# Point substitutions in a minibinder against a DUF1127 domain-containing protein

The target is a DUF1127 domain-containing protein from Aliiroseovarius sediminilitoris.

Target sequence: MTARSQGARSDRGFATITAYLMSKSLYELHLVTVRIGSKALAKAHIALKALQMTRMLSTLSKLSDHQLAQIGITRSDIPSYAEKLMKDD

Starting minibinder sequence: SDDDDDEKKEKLIEKFQKEALKYLKKIEEEKKKGKVDAEKALKELKKILEKYEDLDDNNFIYRFLKDVIDVYEKSGDAENALDIIVGFLEKML

Backbone model:
């Protein structure tokens, strides 16, 4: 066995082990990223619903009294109407 | 868990919102050409809502549009109903 043959095999084995460890680390990072992403999506969903309620109230508040009558409500009905529209979806 | 049901609802809502956006863009194009037929536009929206009737329990945009259509059919001014619908979609989509 010459040192050259063992050296080339050792370098190839080290590179293979290094590539395996890098792949495993990237896979574990991906799993953590997916888990963090799922929690962020849940919080984003709650925040989106709150933003949608704000936009709904703003939109209804900008309607004229005539337009509110066209959807069957008065201006004082706006908060309860928005809440009813956005019941648990 | 509720994950499978939530995915089906989200896909249906997404499809509805895409179709509602196409509807909005069509009305905006017709306004640029100077000719919007409000009664025809409301009939088209009603057909979209019938296609997505499962969203009545699941989507507030659907429920609002349904309410506007229902009141329009009982007493309504088609042009005012369309103006309400377009303004709402522009804000919410």
């Amino acid at each position: 066995m010459t040192a050259r043959s063992q050296g080339a095999r050792s370098d190839r084995g080290f590179a293979t082990i290094t590539a395996y460890l890098m792949s495993k680390s990237l896979y574990e990072l991906h799993l953590v990223t997916v888990r963090i992403g799922s929690k962020a999506l849940a919080k984003a969903h709650i925040a989106l619903k709150a933003l949608q309620m704000t936009r709904m109230l703003s939109t209804l508040s900008k309607l004229s009294d005539h337009q509110l009558a066209q959807i069957g409500i008065t201006r004082s009905d706006i908060p309860s109407y928005a809440e009813k529209l956005m019941k648990d979806d | 868990s509720d994950d499978d049901d939530d995915e089906k609802k989200e896909k249906l809502i997404e499809k509805f919102q895409k179709e509602a956006l196409k509807y909005l863009k069509k009305i905006e194009e017709e306004k640029k050409k100077g000719k919007v037929d409000a009664e025809k536009a409301l009939k088209e929206l009603k057909k979209i809502l019938e296609k997505y009737e499962d969203l009545d329990d699941n989507n507030f945009i659907y429920r609002f549009l349904k309410d506007v259509i229902d009141v329009y059919e009982k007493s309504g001014d088609a042009e005012n109903a369309l103006d309400i619908i377009v303004g709402f979609l522009e804000k919410m989509l």

Every structure and every outcome below is computed by a structure prediction model, and none has been checked by experiment.

Variant 1. The first substitution is G76D, made in the starting design. G76 sits in the binder loop between helices 3 and 4, where it makes only slight contact with the target's Q70. The variant is inferior by the score, so the starting design remains the parent. The model gives D76 no reliable placement. A possible reason is that glycine lends this loop a flexibility that aspartate, bulkier and charged, does not.

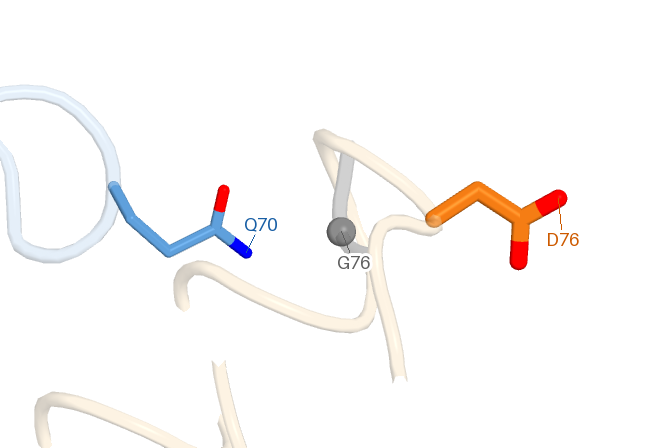
Close-up of G76D near target residue Q70, with the old side chain in gray, the new one in orange and the target in blue. Only one of the repeated predictions is pictured each time, with dashes for its possible hydrogen bonds; the description keeps to bonds found in a majority of the models.

Variant 2. Two substitutions are made together in the same parent: D57A and F88L. D57 lies in the loop before binder helix 3 and has a marginal contact with the target's D89. F88, on binder helix 4, rests its ring against the target's M56. The pair is predicted to impair binding, and the parent is unchanged. Neither new residue is placed with confidence. Leucine lacks the aromatic ring that F88 lays on M56, which may contribute, but the two changes cannot be separated here.

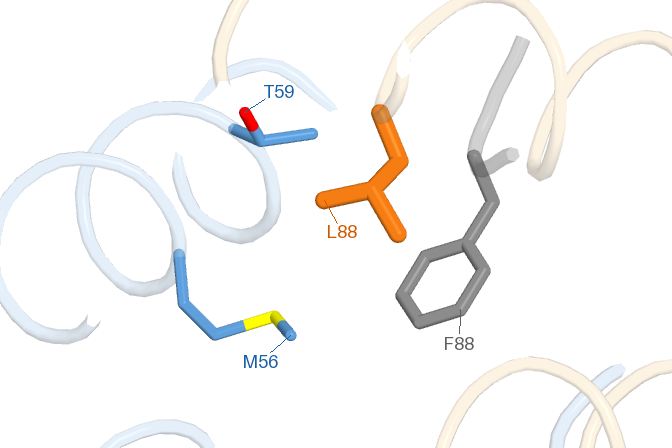
Close-up of F88L, with target residues M56 and T59.

Variant 3. M92I changes a residue near the end of binder helix 4. In the parent, M92 lies against the target's R55 and M56. Predicted affinity decreases, and the parent stays as it was. I92 has no dependable position in the model. Both side chains are greasy, so hydrophobicity alone does not account for the loss; methionine's longer, more flexible chain may simply fit this surface better.

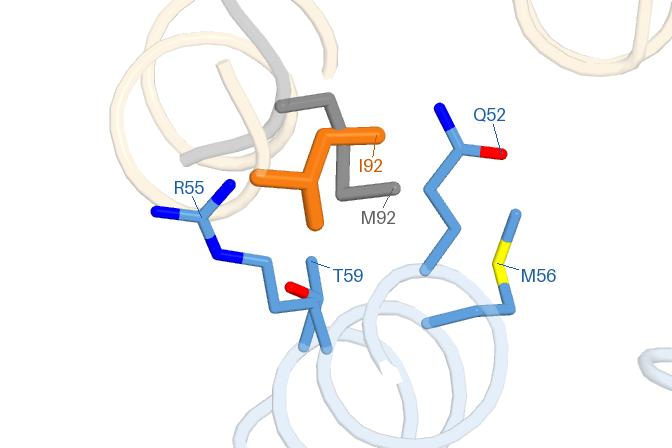
Close-up of M92I, the variant laid onto the parent's pose, with target residues Q52, R55, M56 and T59.

Variant 4. F64I falls in binder helix 3. F64 is surrounded by four target residues, L60, I71, Y81 and L85, a largely greasy pocket. The substitution is predicted to be damaging, and the starting design is still the parent. The model does not settle on a position for I64. Isoleucine is hydrophobic too, but it is smaller and has no ring, so it probably fills the space among these residues less well.

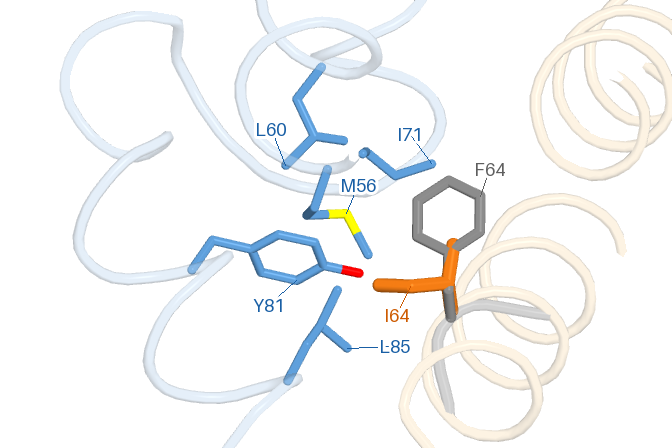
Close-up of F64I, the variant laid onto the parent's pose, with target residues M56, L60, I71, Y81 and L85.

Variant 5. K91Q is made on binder helix 4. K91 is close to the target's K62, which places two positive charges near each other. Computed binding goes up, and the K91Q design becomes the new parent. Q91 now lies against the target's T59. Glutamine is polar but uncharged, so relief of the repulsion from K62 is a likely reason.

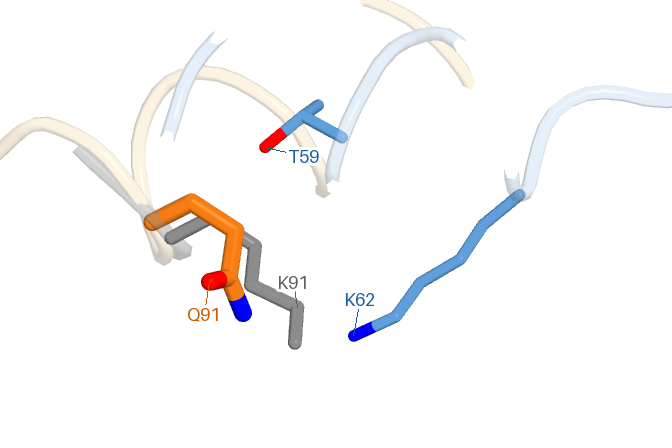
Close-up of K91Q, with target residues T59 and K62.

Variant 6. With Q91 in place, G87Q is tried on binder helix 4. G87 has no steady contact with the target. The substitution is predicted to be tolerated, with computed binding essentially level, so the parent is kept. Q87 reaches the target's T59, L63 and Q67 only lightly. Elsewhere, the binder's D83 gains a hydrogen bond to the target's Q67, and I84 gains packing on L63. These additions do not translate into a predicted gain, and the contacts do not say why.

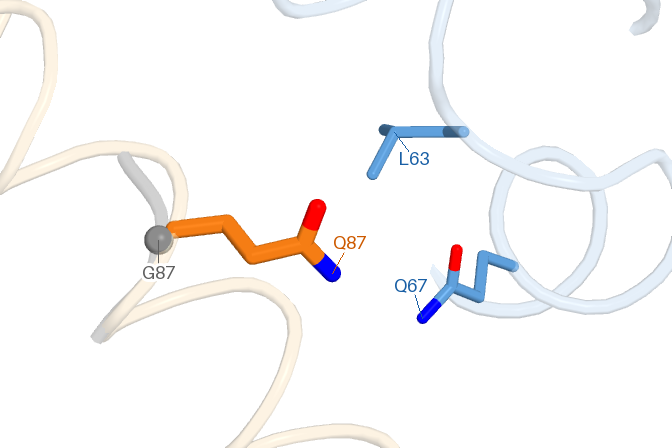
Close-up of G87Q, with target residues L63 and Q67.

Variant 7. I84E replaces a greasy residue on binder helix 4. In the parent, I84 packs against the target's Q67 and I71. Predicted affinity decreases by a large margin, and the parent does not change. E84 cannot be placed with any confidence. Glutamate brings a negative charge to a spot where isoleucine had been lying against I71, and burying that charge beside a hydrophobic residue is probably costly.

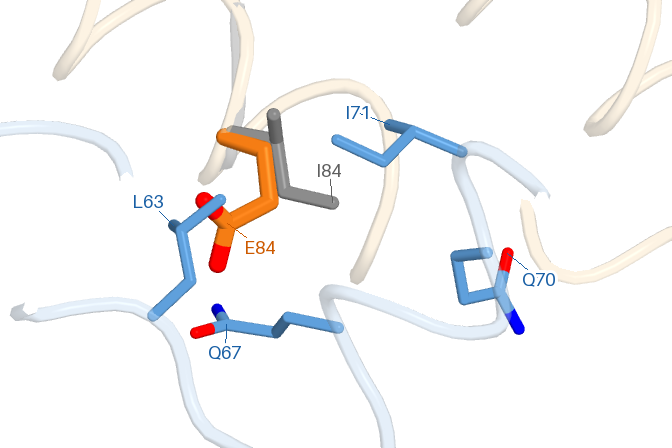
Close-up of I84E, the variant laid onto the parent's pose, with target residues L63, Q67, Q70 and I71.

Variant 8. R63S and V68A are introduced together on binder helix 3. R63 has a side-chain hydrogen bond to the backbone of the target's L85, packs on L85 and forms a salt bridge with D89. V68 packs on the target's I71. This double variant is far inferior by the score, and the parent is retained. Neither replacement has a trustworthy pose. Serine is short and uncharged, and alanine is smaller than valine, so both sites probably lose contact; how much each contributes is unknown.

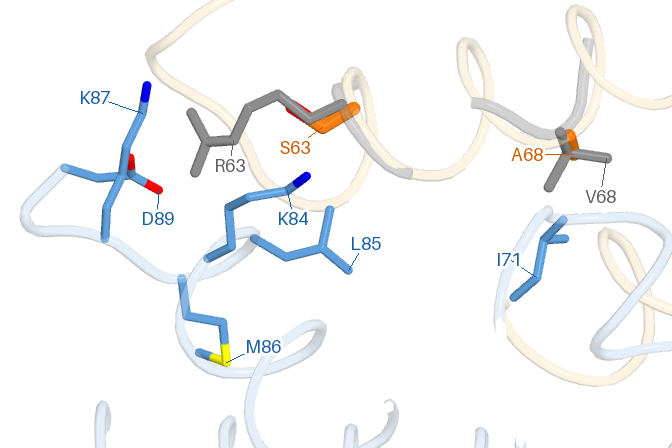
Close-up of R63S and V68A, the variant laid onto the parent's pose, with target residues I71, K84, L85, M86, K87 and D89.

Variant 9. F60L is located at the start of binder helix 3. F60 packs on the target's Q52, M56, L85 and M86, and its backbone hydrogen-bonds to D89. The substitution is predicted to be strongly damaging, leaving the parent in place. L60 gets no clear position. Leucine is greasy but has no aromatic ring, and that may weaken the packing.

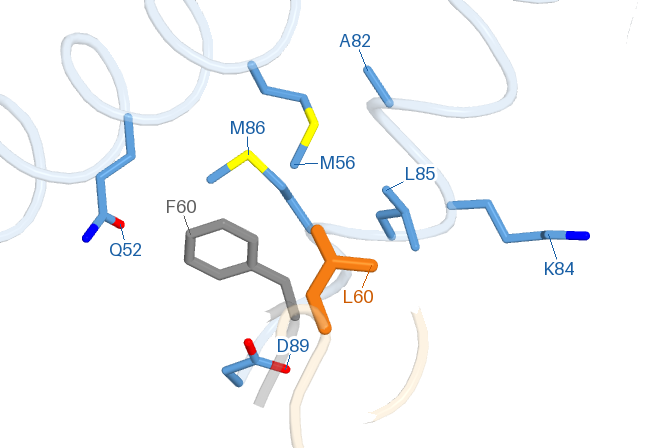
Close-up of F60L, the variant laid onto the parent's pose, with target residues Q52, M56, A82, K84, L85, M86 and D89.

Variant 10. F60P tests the same position, again starting from phenylalanine with its packing on Q52, M56, L85 and M86 and its backbone hydrogen bond to D89. This variant is predicted to improve binding greatly, and it becomes the new parent, now carrying K91Q and F60P. P60 keeps only the packing on the target's L85 and M86. Nearby, the binder's D57 gains a backbone-to-backbone hydrogen bond with D89, and the R63 side chain adds hydrogen bonds to the backbones of K84 and K87. In exchange, V68 loses its packing on I71, V71 its packing on Q70, and N80 its hydrogen bond to H66. Proline is rigid and is well accommodated at the start of a helix, so it may steady this segment in a way that leucine does not.

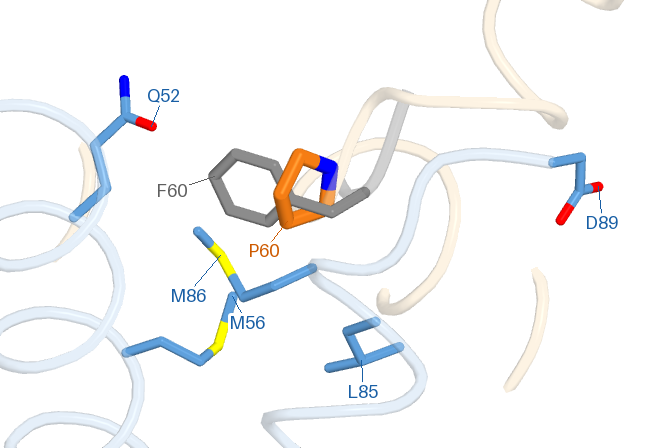
Close-up of F60P, with target residues Q52, M56, L85, M86 and D89.

Variant 11. R63E and D67E are combined on binder helix 3. R63 now hydrogen-bonds through its side chain to the backbones of the target's K84, L85 and K87, packs on L85 and pairs with D89. D67 hydrogen-bonds to the target's Y81. Predicted affinity drops sharply, and the parent stands. Neither glutamate is confidently positioned. Reversing the charge at position 63 would set it against D89, a likely part of the problem, though the share due to D67E cannot be told.

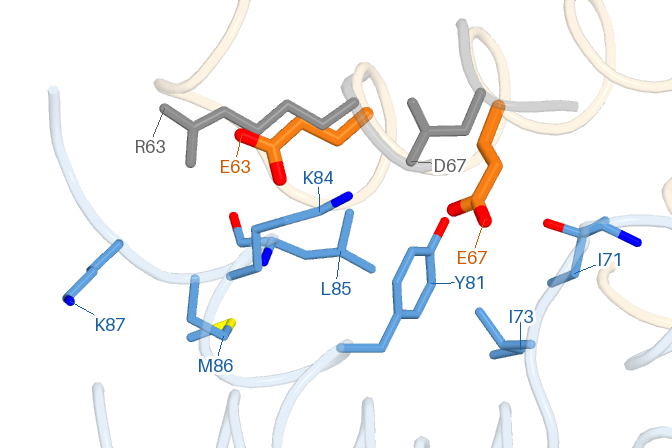
Close-up of R63E and D67E, the variant laid onto the parent's pose, with target residues I71, I73, Y81, K84, L85, M86 and K87.

Variant 12. N58K and R63K are made together. N58, in the loop before binder helix 3, only grazes the target's D88, while R63 has the same hydrogen bonds, packing and salt bridge as before. The pair is predicted to impair binding severely, so the parent carries on unchanged. Both lysines lack a confident placement. Lysine preserves the positive charge at 63 but offers fewer hydrogen-bonding groups than arginine, which may matter; the effect of N58K is not isolated.

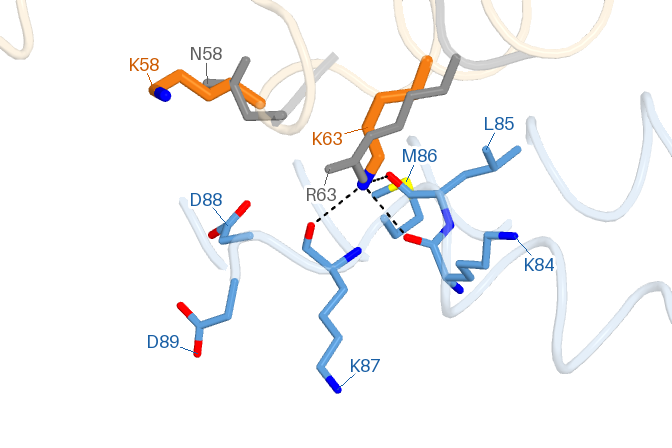
Close-up of N58K and R63K, with target residues K84, L85, M86, K87, D88 and D89.

Variant 13. D57G returns to the loop before binder helix 3, where D57 shares a backbone-to-backbone hydrogen bond with the target's D89. Computed binding neither rises nor falls appreciably, and the parent is kept. G57 makes the same hydrogen bond. Because that contact comes from the backbone, the side chain here probably matters little.

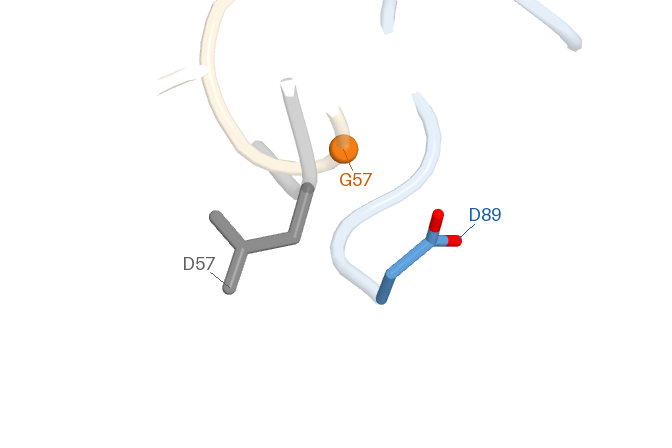
Close-up of D57G, with target residue D89.

Variant 14. R63H alters the helix 3 arginine alone. R63 still hydrogen-bonds to the backbones of the target's K84, L85 and K87, packs on L85 and pairs with D89. The variant is far inferior by the score, and the parent holds. The pose of H63 is uncertain. Histidine is shorter than arginine and usually uncharged near neutral pH, so it probably cannot replace this whole set of contacts.

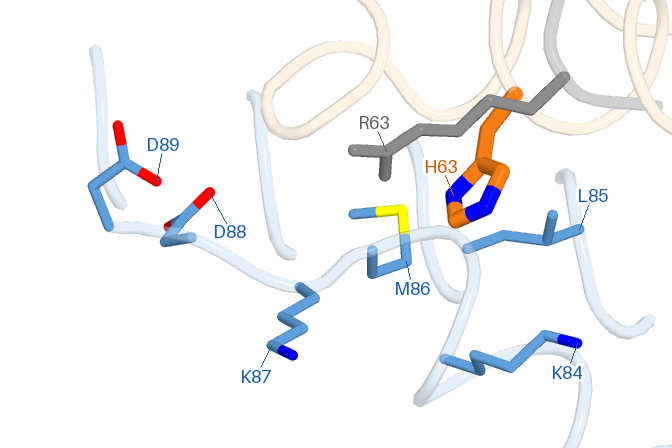
Close-up of R63H, with target residues K84, L85, M86, K87, D88 and D89.

Variant 15. Q91F revisits helix 4. In the current parent, Q91 packs on the target's T59, hydrogen-bonds to K62 and makes a backbone hydrogen bond to R55. Computed binding goes down steeply, and glutamine stays. F91 is not placed reliably. Phenylalanine's side chain cannot form a hydrogen bond like the one to K62, a plausible cause.

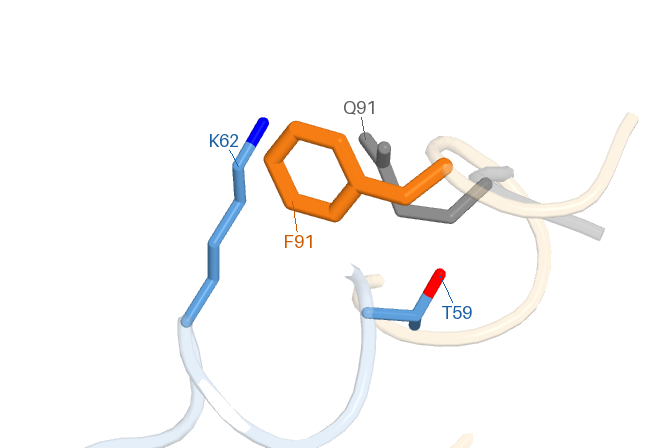
Close-up of Q91F, with target residues T59 and K62.

Variant 16. M92D is the second change at this helix 4 position. M92 packs on the target's R55, M56 and T59, and its backbone hydrogen-bonds to R55. The substitution is predicted to be highly damaging, and the parent is unaltered. D92 has no secure pose. Aspartate could in principle attract R55, but it is short and charged, and the loss of greasy packing on M56 probably outweighs that.

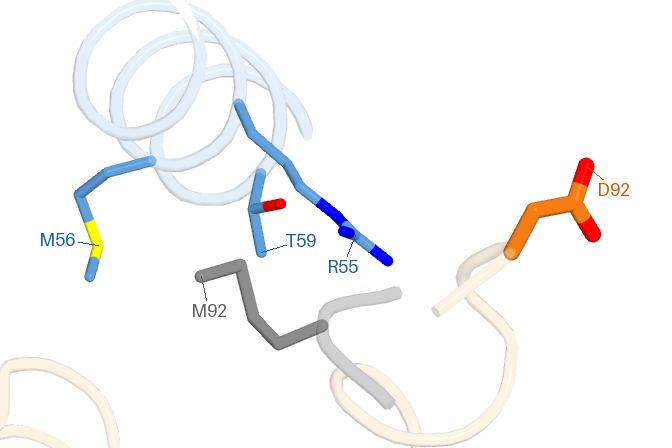
Close-up of M92D, the variant laid onto the parent's pose, with target residues R55, M56 and T59.

Variant 17. D67H, on binder helix 3, is paired with D77E, in the loop before helix 4. D67 hydrogen-bonds to the target's Y81, and D77 has a faint contact with Q70. Together they are predicted to be advantageous, and this variant replaces the parent. H67 keeps the hydrogen bond to Y81, adds one from its side chain to the backbone of I71, and packs on both residues. E77 hydrogen-bonds to Q70, and the binder's Q91 gains packing on K62. Histidine's aromatic ring can both pack and hydrogen-bond, while glutamate is longer than aspartate; either may help, and the credit cannot be divided.

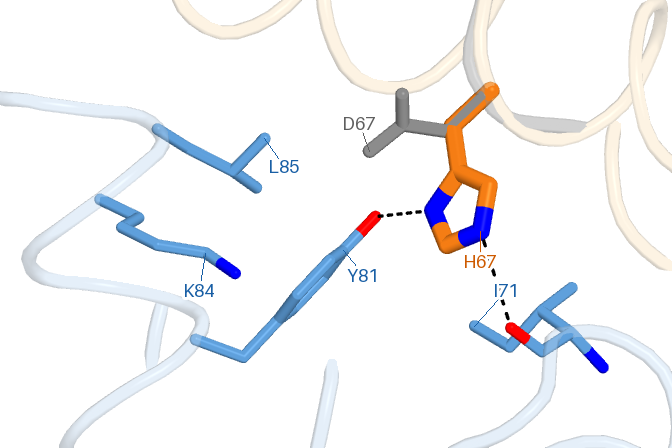
Close-up of D67H, with target residues I71, Y81, K84 and L85.

The best design overall is this last one, which carries K91Q, F60P, D67H and D77E. Its predicted affinity is far above that of the starting design, and its modelled interface is confident.

Final minibinder sequence: SDDDDDEKKEKLIEKFQKEALKYLKKIEEEKKKGKVDAEKALKELKKILEKYEDLDDNNPIYRFLKHVIDVYEKSGEAENALDIIVGFLEQML

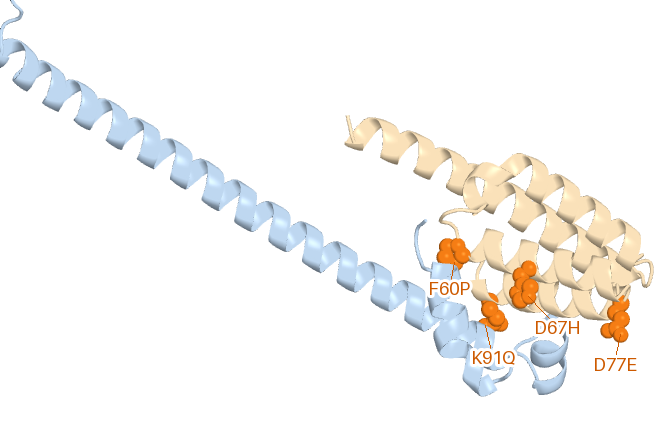
The whole final complex, with the target in pale blue, the binder in pale orange and the side chains that differ from the start as orange spheres.

What this target wants from a binder, as far as the predictions go, is a greasy core with well-chosen polar contacts around it. On binder helix 3, they favor phenylalanine at 64, among the target's L60, I71, Y81 and L85. On helix 4, they favor isoleucine at 84, near Q67 and Q70, and methionine at 92, against R55, M56 and T59. A charge at 84 or 92 is best avoided, and even isoleucine falls short at 64 and 92. Phenylalanine at 88 also packs on M56 and T59, but its one replacement was tested only alongside another change.

Arginine is favored at 63, where its side chain reaches the backbones of K84, L85 and K87. Histidine alone is predicted to be costly there; serine, glutamate and lysine also fared badly, though each came with a second substitution. At 91, facing K62, an uncharged polar glutamine is favored over both lysine and phenylalanine. At 60, proline is favored over phenylalanine and leucine, so greasiness is not the only thing that counts at the start of that helix.

Histidine at 67 and glutamate at 77 are favored as a pair, with their separate effects unknown. Positions 57 and 87 look more forgiving: glycine at 57 and glutamine at 87 leave predicted binding about level. At loop position 76, the predictions favor keeping glycine over aspartate.